Biochemist: The target is a TrmH family tRNA/rRNA methyltransferase from Candidatus Ornithobacterium hominis, and the binder is an antibody Fv, numbered sequentially along each chain.
Target sequence: MIRFSQIYTKIEEMLHQLNHEEIRIKEKEFEIILVLCNIEKTQNVGMILRSAVISGVAEVYTMGESNYPTHKLKKISRNAENFLSLKKNSIESLEENFPREKFTWAALEYTDESSAIENFKALKNILLFVGNEKRGIPEEILNKTDVHLHLEMYGNISSYNVAVATSIALYQLRL
Starting antibody, heavy and light chains: VH: QVQLKQSGPGLVQPGGSLSITCTVSGFKHNKFNAHWVRQSPGKGLEWLGVIWHNGNTDYNTPFTSRLSINKDNSKSQVFFKMNSLQSNDTAIYYCARARSLSHPYLNYWGQGTLVTVSA VL: DIQMTQSPVILSVSPGERVSFSCRASQSVSDEVHWYQQRTNGSPRLLIKYATELYSGIPSRFSGSGSGTDFTLSINSVESEDIADYYCQQTDELPLTFGAGTKLELK

Structure prediction before any mutation:
Amino acid sequence: MIRFSQIYTKIEEMLHQLNHEEIRIKEKEFEIILVLCNIEKTQNVGMILRSAVISGVAEVYTMGESNYPTHKLKKISRNAENFLSLKKNSIESLEENFPREKFTWAALEYTDESSAIENFKALKNILLFVGNEKRGIPEEILNKTDVHLHLEMYGNISSYNVAVATSIALYQLRL
Amino acid sequence: QVQLKQSGPGLVQPGGSLSITCTVSGFKHNKFNAHWVRQSPGKGLEWLGVIWHNGNTDYNTPFTSRLSINKDNSKSQVFFKMNSLQSNDTAIYYCARARSLSHPYLNYWGQGTLVTVSA
Amino acid sequence: DIQMTQSPVILSVSPGERVSFSCRASQSVSDEVHWYQQRTNGSPRLLIKYATELYSGIPSRFSGSGSGTDFTLSINSVESEDIADYYCQQTDELPLTFGAGTKLELK
Repeated sequence: MIRFSQIYTKIEEMLHQLNHEEIRIKEKEFEIILVLCNIEKTQNVGMILRSAVISGVAEVYTMGESNYPTHKLKKISRNAENFLSLKKNSIESLEENFPREKFTWAALEYTDESSAIENFKALKNILLFVGNEKRGIPEEILNKTDVHLHLEMYGNISSYNVAVATSIALYQLRL
Repeated sequence: QVQLKQSGPGLVQPGGSLSITCTVSGFKHNKFNAHWVRQSPGKGLEWLGVIWHNGNTDYNTPFTSRLSINKDNSKSQVFFKMNSLQSNDTAIYYCARARSLSHPYLNYWGQGTLVTVSA
Repeated sequence: DIQMTQSPVILSVSPGERVSFSCRASQSVSDEVHWYQQRTNGSPRLLIKYATELYSGIPSRFSGSGSGTDFTLSINSVESEDIADYYCQQTDELPLTFGAGTKLELK
């Protein structure tokens, strides 16, 4: 009776063929740094972290007073925080660390100045700001960004959820 | 330069209709929320209604039966129409909007349209 | 509807004085209060958003405070160009409502 030794060998061959280390991970042409402005709900932050890891975001910063309970964050993000930690930051520190000659400062928000994100072509690394669930991005931050990017809305719903919008934007930026 | 330009002043007979066009310029695209506010000696600043970026409207309750707000997205124009005007509808009428769809406060205001309802 | 009550009706001050404008909501509106200035023959101009946040391009002599039901706009040193009417507005719920305004005039 064959069978267990041949089965194990075949399984090992399948596992080898399915080993993700042999699948090329698409190389990044530029870095994305993500800044979460006053996001209130841990659920949205956790969902954003999952998308950020998958999209190859280099760092994620938070601005504002909100705290995100670690156990809830791990559960929602499926432990994406093991690959990409949240760090609090200030606008002053961001200006020091992400200079305009190396980074395009972009706001994900539908404004009077915004352009559809599919028409944006990254020439540099990107510092991408995303805003509060209800209030969007603060005026003072909008004033400091080089470009405003939006997702077109074709249906009757008033706006995208911030985690969904961020995920779509990150996907679009990597195309 | 962002501008909201309103059609000029009006003289309306009692029972007549008012139409104001608010034209938005200096913007690249056509999605915005537009609010209408009037100002009178008797009631000060009074919010009349809003047309949302998706075309839905909300009107202040006293005006629901006689107010209609529409927009033409391709021309960045908002049309305000109010029927059955009386003397207490004499006011300056403003269109206003935010800079971002997410902001509830009104960054940009039209120049106002003085409407006089004469006997 | 949420009533916004402003006081006083008129403020008369000398140039350089500090002045404060009061606005009270008939129910909590959290920080959803915004302040506007309107000069004679002009349109309203946004000064303060979300009770305390100075709008871009507004002089730093303007400030706002409060949350819930009681809100204050302040000018720490009044200038002649500040002669205007001042209005608070709530955006917590529809219909949006304004206070009746406070007129600022110089002695």
Both the structures and the effects on binding are computed estimates, and no experiment has tested them. In the first variant, heavy His53 to Glu changes CDR-H2. What happens?

Structural biologist: Predicted affinity decreases sharply, so the parent sequence stays as it is. In the parent, His53 packs against the target's Met153 and Ser158, and its side chain hydrogen-bonds to the backbone of Ser158. With Glu, the model no longer settles on a binding pose, so there are no new contacts to read. A likely reason is that a negatively charged chain is a poor replacement for an aromatic ring beside Met153.

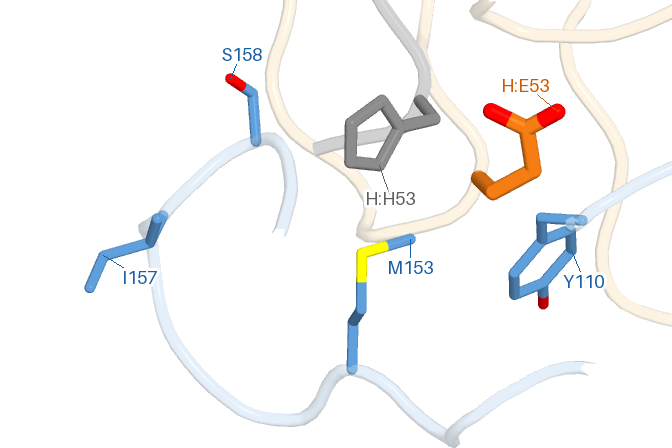
Heavy His53 to Glu, with the old side chain in gray, the new one in orange and the target's Tyr110, Met153, Ile157 and Ser158 in blue. Dashes in these pictures mark polar contacts in a single prediction; a bond that most other predictions lack is treated as absent in the text.

Biochemist: Next is heavy His29 to Asn, in CDR-H1. Does the smaller polar side chain matter?

Structural biologist: Predicted affinity is essentially unchanged, and the edit is not carried forward. His29 packs on the target's Tyr110 and hydrogen-bonds to the backbone of Thr111. Asn29 keeps both contacts and adds hydrogen bonds to Ser114. Nearby, heavy Lys28 now packs on the target's Ser114 and Ser115. Asn is small and polar, which probably suits this polar loop, but the extra contacts bring no clear predicted gain here.

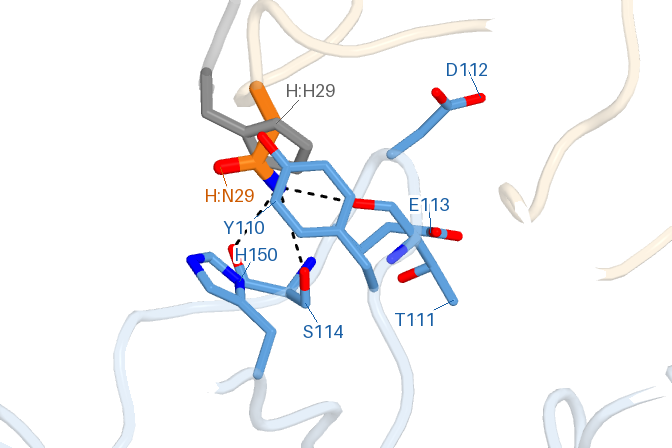
Heavy His29 to Asn, shown with the target's Tyr110, Thr111, Asp112, Glu113, Ser114 and His150.

Biochemist: Two light-chain edits come together now: Tyr55 to His in CDR-L2 and Leu96 to Tyr in CDR-L3. How does the pair fare?

Structural biologist: Predicted affinity increases, and both edits enter the parent sequence. Tyr55 packs on the target's Glu139, while His55 makes only slight contact with it. Residue 96 has no steady target contact before or after. Elsewhere, light Lys49 gains a salt bridge with Glu139, and heavy His103 loses its hydrogen bond to that same residue. The new pairing of opposite charges may help, but the two edits can't be separated, so neither earns the credit alone.

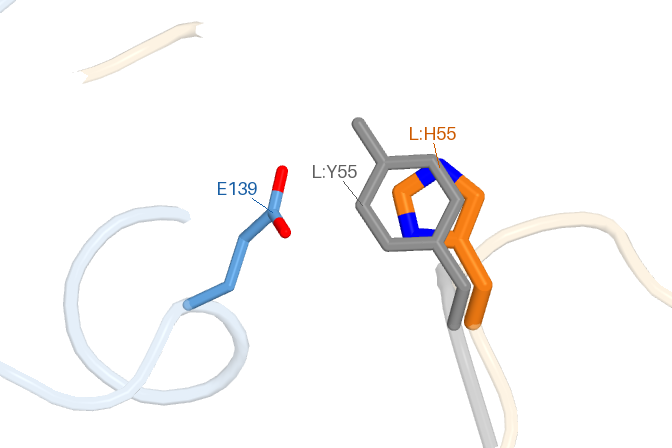
Light Tyr55 to His, shown with the target's Glu139.

Biochemist: Another pair: heavy His29 to Val in CDR-H1, with light Ser56 to Leu in CDR-L2. Both swap a polar side chain for a greasy one.

Structural biologist: Together they bring a sharp decrease in predicted affinity, and the parent sequence is kept. In the current parent, His29 packs on the target's Tyr110 and hydrogen-bonds to Ser114 and to the backbone of Thr111. Light Ser56 only grazes Asn143. The variant has no dependable pose. Val's side chain cannot hydrogen-bond, which may be part of the problem, but the variant doesn't show which edit does the damage.

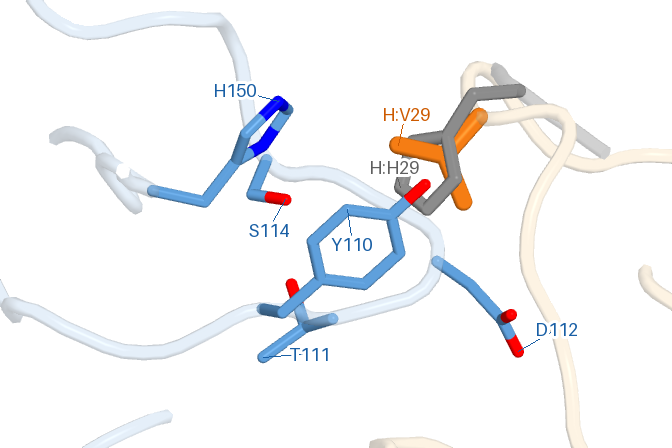
Heavy His29 to Val, shown with the target's Tyr110, Thr111, Asp112, Ser114 and His150.

Biochemist: What about heavy Tyr108 to Asn, at the far end of CDR-H3?

Structural biologist: That edit costs a great deal of predicted affinity, and it is dropped. Tyr108 hydrogen-bonds to the target's Asp112, and with Asn the modeled complex loses its defined pose. Asn can also form hydrogen bonds, so the likelier problem is its size: it is much shorter than Tyr and has no aromatic ring.

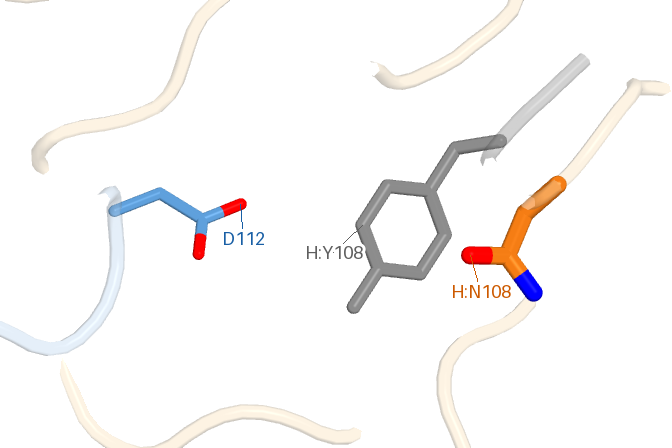
Heavy Tyr108 to Asn, shown with the target's Asp112.

Biochemist: Heavy Ser102 to Asp, also in CDR-H3, adds a negative charge. Is it accepted?

Structural biologist: Predicted affinity falls steeply, so Ser102 stays. Its side chain hydrogen-bonds to the target's Glu109 and to the backbone of Arg135. No reliable pose remains with Asp. Repulsion between Asp and Glu109 is a plausible cause, although Arg135 close by might have been expected to offset it.

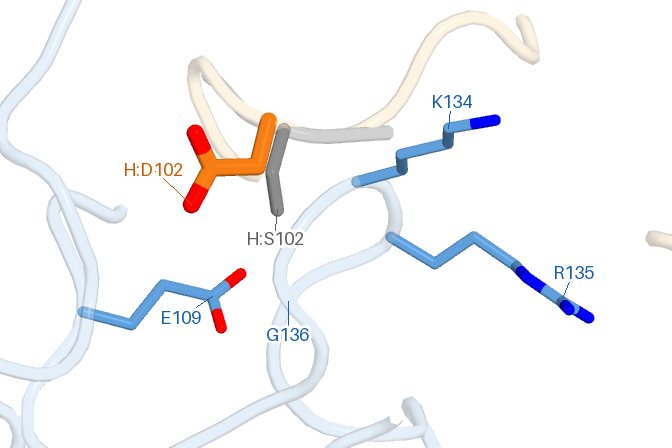
Heavy Ser102 to Asp, shown with the target's Glu109, Lys134, Arg135 and Gly136.

Biochemist: Back in CDR-H1, heavy His29 to Glu puts an acid at that position.

Structural biologist: There is no real change in predicted affinity, and the parent sequence stands. Glu29 packs on the target's Tyr110, Thr111 and Asp112, but the hydrogen bonds His29 makes to Ser114 and the Thr111 backbone are gone. Heavy Ser102 also loses its hydrogen bonds to Glu109 and the Arg135 backbone. The broader packing may make up for these losses, though an acid beside Asp112 is not an obvious fit.

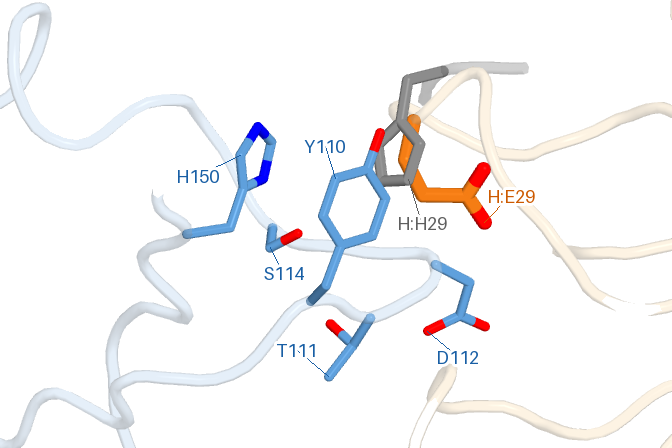
Heavy His29 to Glu, shown with the target's Tyr110, Thr111, Asp112, Ser114 and His150.

Biochemist: The next variant combines heavy Lys31 to Ser in CDR-H1 with heavy Ser102 to Asn in CDR-H3.

Structural biologist: Predicted affinity decreases, and neither edit is kept. Lys31 packs on the target's Tyr110 and hydrogen-bonds to the backbone of Met153; Ser31 retains only the packing. Asn102 packs on Arg135 and Gly136 but gives up Ser102's hydrogen bonds. Heavy Lys28 also loses a hydrogen bond to Ser115. Ser is much shorter than Lys, which fits the lost reach to Met153, but the share of each edit in the decrease is unknown.

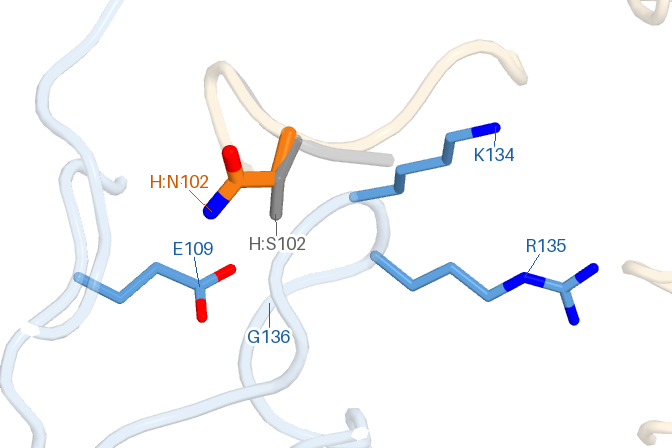
Heavy Ser102 to Asn, shown with the target's Glu109, Lys134, Arg135 and Gly136.

Biochemist: Heavy Lys28 to Asp, in CDR-H1, reverses a charge next to two acids on the target. What does that do?

Structural biologist: Predicted affinity holds steady, and the edit is not adopted. Lys28 packs on the target's Glu113, hydrogen-bonds to Ser115 and pairs backbone to backbone with Asp112. Asp28 has only a faint contact with Asp112. Heavy His29 and Ser102 lose hydrogen bonds too. In return, heavy Arg97 forms a salt bridge with Asp112 and heavy Lys31 packs on Met153, which may compensate for the unfavorable charge.

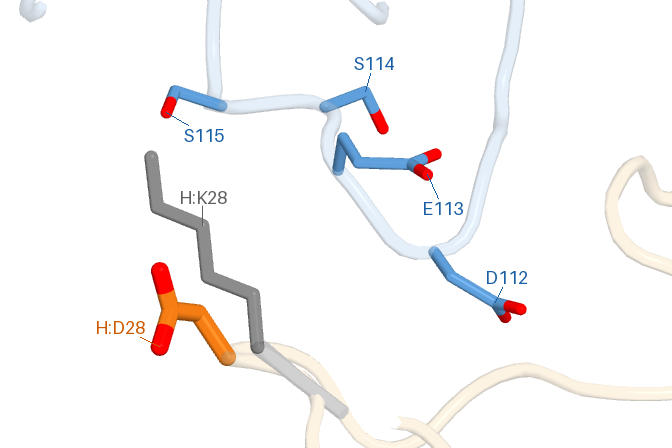
Heavy Lys28 to Asp, shown with the target's Asp112, Glu113, Ser114 and Ser115.

Biochemist: Heavy position 53 in CDR-H2 comes up again, this time as His53 to Lys. Does a positive charge fare differently from Glu?

Structural biologist: No, predicted affinity again drops sharply, and His53 remains. The packing on the target's Met153 and Ser158 and the hydrogen bond to the Ser158 backbone have no modeled replacement, because the pose is not defined. Since acid and base both fail in the predictions, the sign of the charge is unlikely to be the main issue. More probably, neither flexible chain can stand in for the aromatic ring.

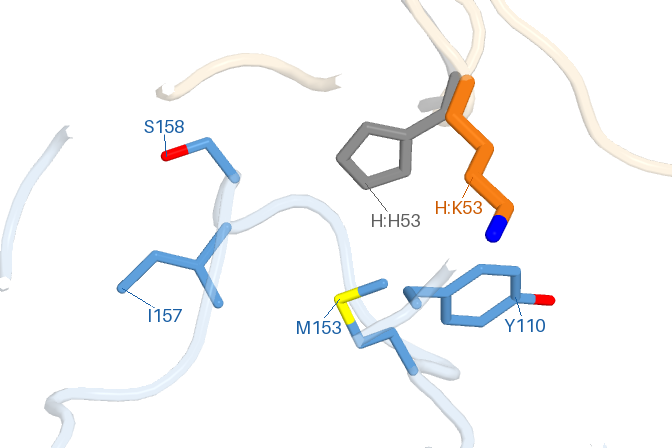
Heavy His53 to Lys, laid onto the earlier design's pose, with the target's Tyr110, Met153, Ile157 and Ser158.

Biochemist: Light His55 to Gln, in CDR-L2, tests one of the residues carried forward earlier.

Structural biologist: This variant has lower predicted affinity, so His55 stays. The local contact looks stronger on paper: His55 hardly touches the target's Glu139, whereas Gln55 hydrogen-bonds to it. Away from the edit, heavy His29 loses its hydrogen bond to Ser114. The contacts don't really explain the decrease, and they show that a gained hydrogen bond doesn't guarantee a better prediction.

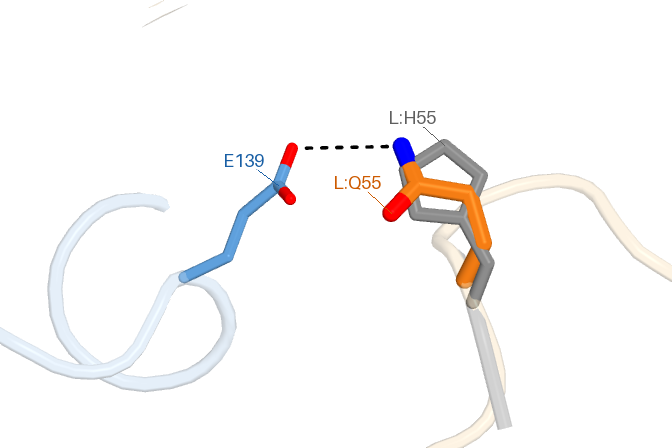
Light His55 to Gln, shown with the target's Glu139.

Biochemist: Heavy Arg99 to Lys, in CDR-H3, keeps the positive charge. Is that enough?

Structural biologist: It isn't: predicted affinity decreases sharply, and Arg99 is retained. Arg99 forms salt bridges with the target's Glu113 and Glu139, hydrogen-bonds to Asn143, and pairs backbone to backbone with Asp112. With Lys, no trustworthy pose emerges. Arg has a broader charged group that can serve several partners at once, and Lys probably cannot cover them all.

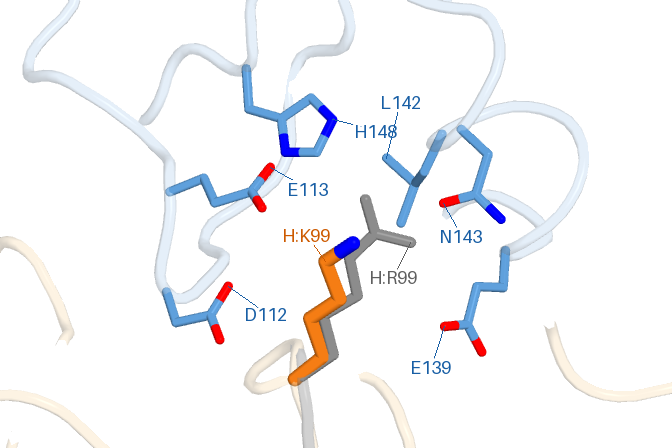
Heavy Arg99 to Lys, shown with the target's Asp112, Glu113, Glu139, Leu142, Asn143 and His148.

Biochemist: Heavy Arg99 to Asn removes that charge, and it comes with heavy Asn54 to Tyr in CDR-H2.

Structural biologist: The pair causes another large loss of predicted affinity and is rejected. Asn54 hydrogen-bonds to the backbone of the target's Asn156, and Arg99 has the network just described. The pose is lost, so neither new side chain can be assessed. Uncharged Asn cannot form Arg99's salt bridges, which may well contribute, but the effect of Tyr54 remains unresolved.

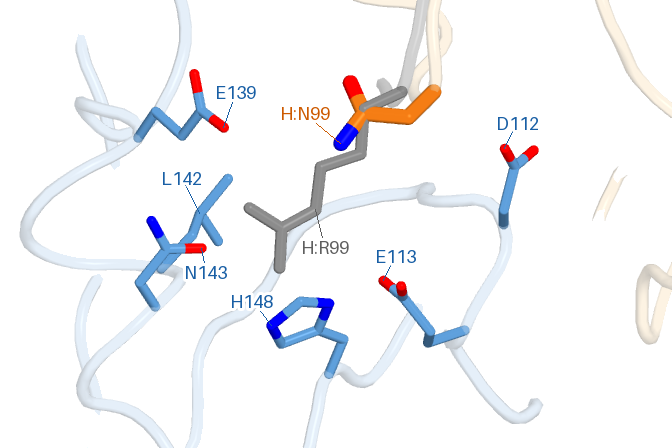
Heavy Arg99 to Asn, shown with the target's Asp112, Glu113, Glu139, Leu142, Asn143 and His148.

Biochemist: Heavy His29 to Asn returns, now in a parent that carries light His55 and Tyr96. Is the result the same?

Structural biologist: This time predicted affinity increases, and Asn29 joins the parent sequence. It still packs on the target's Tyr110 and hydrogen-bonds to Ser114 and to the backbone of Thr111, and it adds a bond to the Ser114 backbone. Heavy Lys31 gains a salt bridge with Glu152 and packing on Met153, while heavy Asn54 packs on Asn156. Heavy Ser102 loses its hydrogen bonds. The added charge pairing at Lys31 may help, but why the edit does better in this parent than in the first is not settled.

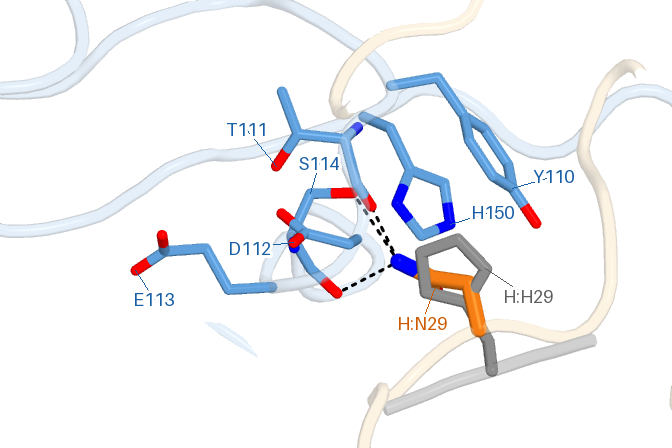
Heavy His29 to Asn, shown with the target's Tyr110, Thr111, Asp112, Glu113, Ser114 and His150.

Biochemist: Heavy His103 to Phe, in CDR-H3, trades a polar ring for a greasy one.

Structural biologist: Predicted affinity increases again, and Phe103 is carried forward. His103 packs on the target's Glu139 and hydrogen-bonds to the backbone of Ile137. Phe103 gives up that hydrogen bond, keeps the packing and extends it to Leu142. Hydrophobic contact between Phe and Leu probably outweighs the lost bond.

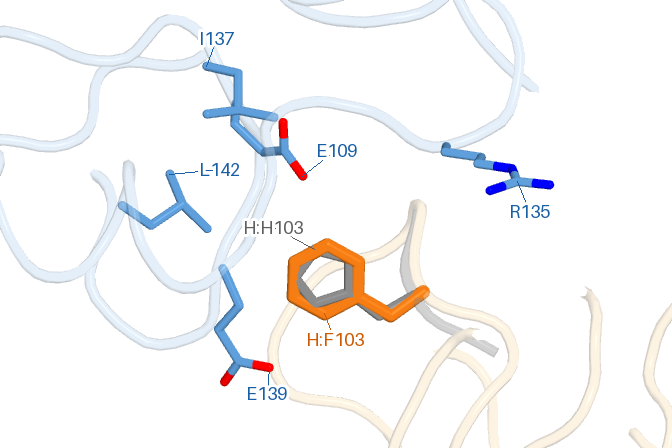
Heavy His103 to Phe, shown with the target's Glu109, Arg135, Ile137, Glu139 and Leu142.

Biochemist: And heavy Phe103 to Val, which stays hydrophobic but is smaller?

Structural biologist: Predicted affinity decreases sharply, leaving Phe103 in place. Val103 loses the packing on the target's Glu139 and Leu142 and has only marginal contact with Arg135. Heavy Tyr105 and Asn107 lose hydrogen bonds to Glu139, and heavy Ser100 loses one to the Tyr110 backbone. A new salt bridge from heavy Arg97 to Asp112 doesn't make up for this. Val is probably too small to fill the space Phe occupies.

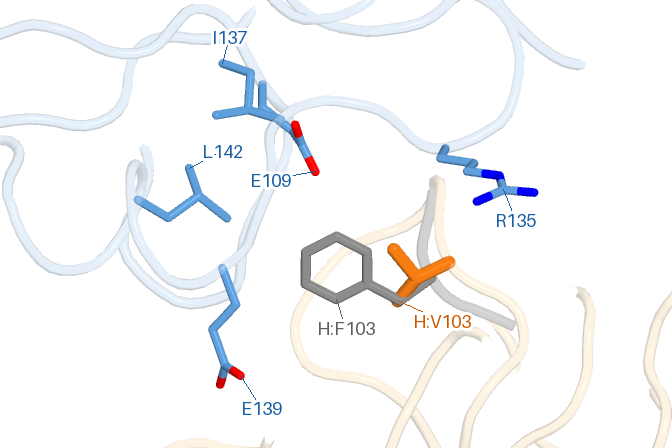
Heavy Phe103 to Val, shown with the target's Glu109, Arg135, Ile137, Glu139 and Leu142.

Biochemist: Which design is the overall best, then?

Structural biologist: It is the parent carrying heavy His29 to Asn and His103 to Phe, plus light Tyr55 to His and Leu96 to Tyr. Its predicted affinity is far higher than that of the starting antibody.
Final antibody, heavy and light chains: VH: QVQLKQSGPGLVQPGGSLSITCTVSGFKNNKFNAHWVRQSPGKGLEWLGVIWHNGNTDYNTPFTSRLSINKDNSKSQVFFKMNSLQSNDTAIYYCARARSLSFPYLNYWGQGTLVTVSA VL: DIQMTQSPVILSVSPGERVSFSCRASQSVSDEVHWYQQRTNGSPRLLIKYATELHSGIPSRFSGSGSGTDFTLSINSVESEDIADYYCQQTDELPYTFGAGTKLELK

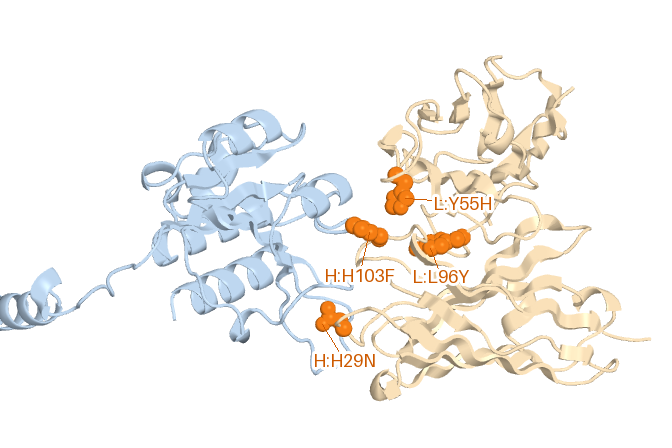
The whole final complex, with the target in pale blue, the binder in pale orange and the side chains that differ from the start as orange spheres.

Biochemist: What does this target want from a binder?

Structural biologist: The predictions favor a heavy chain that carries most of the interface. Position 99 should be Arg, facing the target's Glu113, Glu139 and Asn143; even Lys is predicted to fail. Position 53 should stay His against Met153 and Ser158, since neither charged replacement holds. Position 108 favors Tyr near Asp112, and Asn is a poor substitute. Position 103 favors a large aromatic, with Phe ahead of His, and Val should be avoided.

CDR-H1 is more forgiving. At position 29, His, Asn and Glu are all tolerated, with Asn best in the later parent; Val looks risky, though it was tried only alongside another edit. Position 28 accepts Lys or Asp. Lys31 seems worth keeping for its contacts with Glu152 and Met153, but its only replacement came paired with a change at 102. At that position, Asp is best avoided near Glu109.

On the light chain, His55 is favored over Gln, while its advantage over Tyr is tied up with Tyr96. Light Lys49 pairs with Glu139, and light Asp31 and Glu32 pair with Arg135. Those charges suit their partners, but no edit tests them. Overall, the predictions favor keeping the well-matched charges and aromatic rings, and judging a new contact by the whole interface rather than by itself.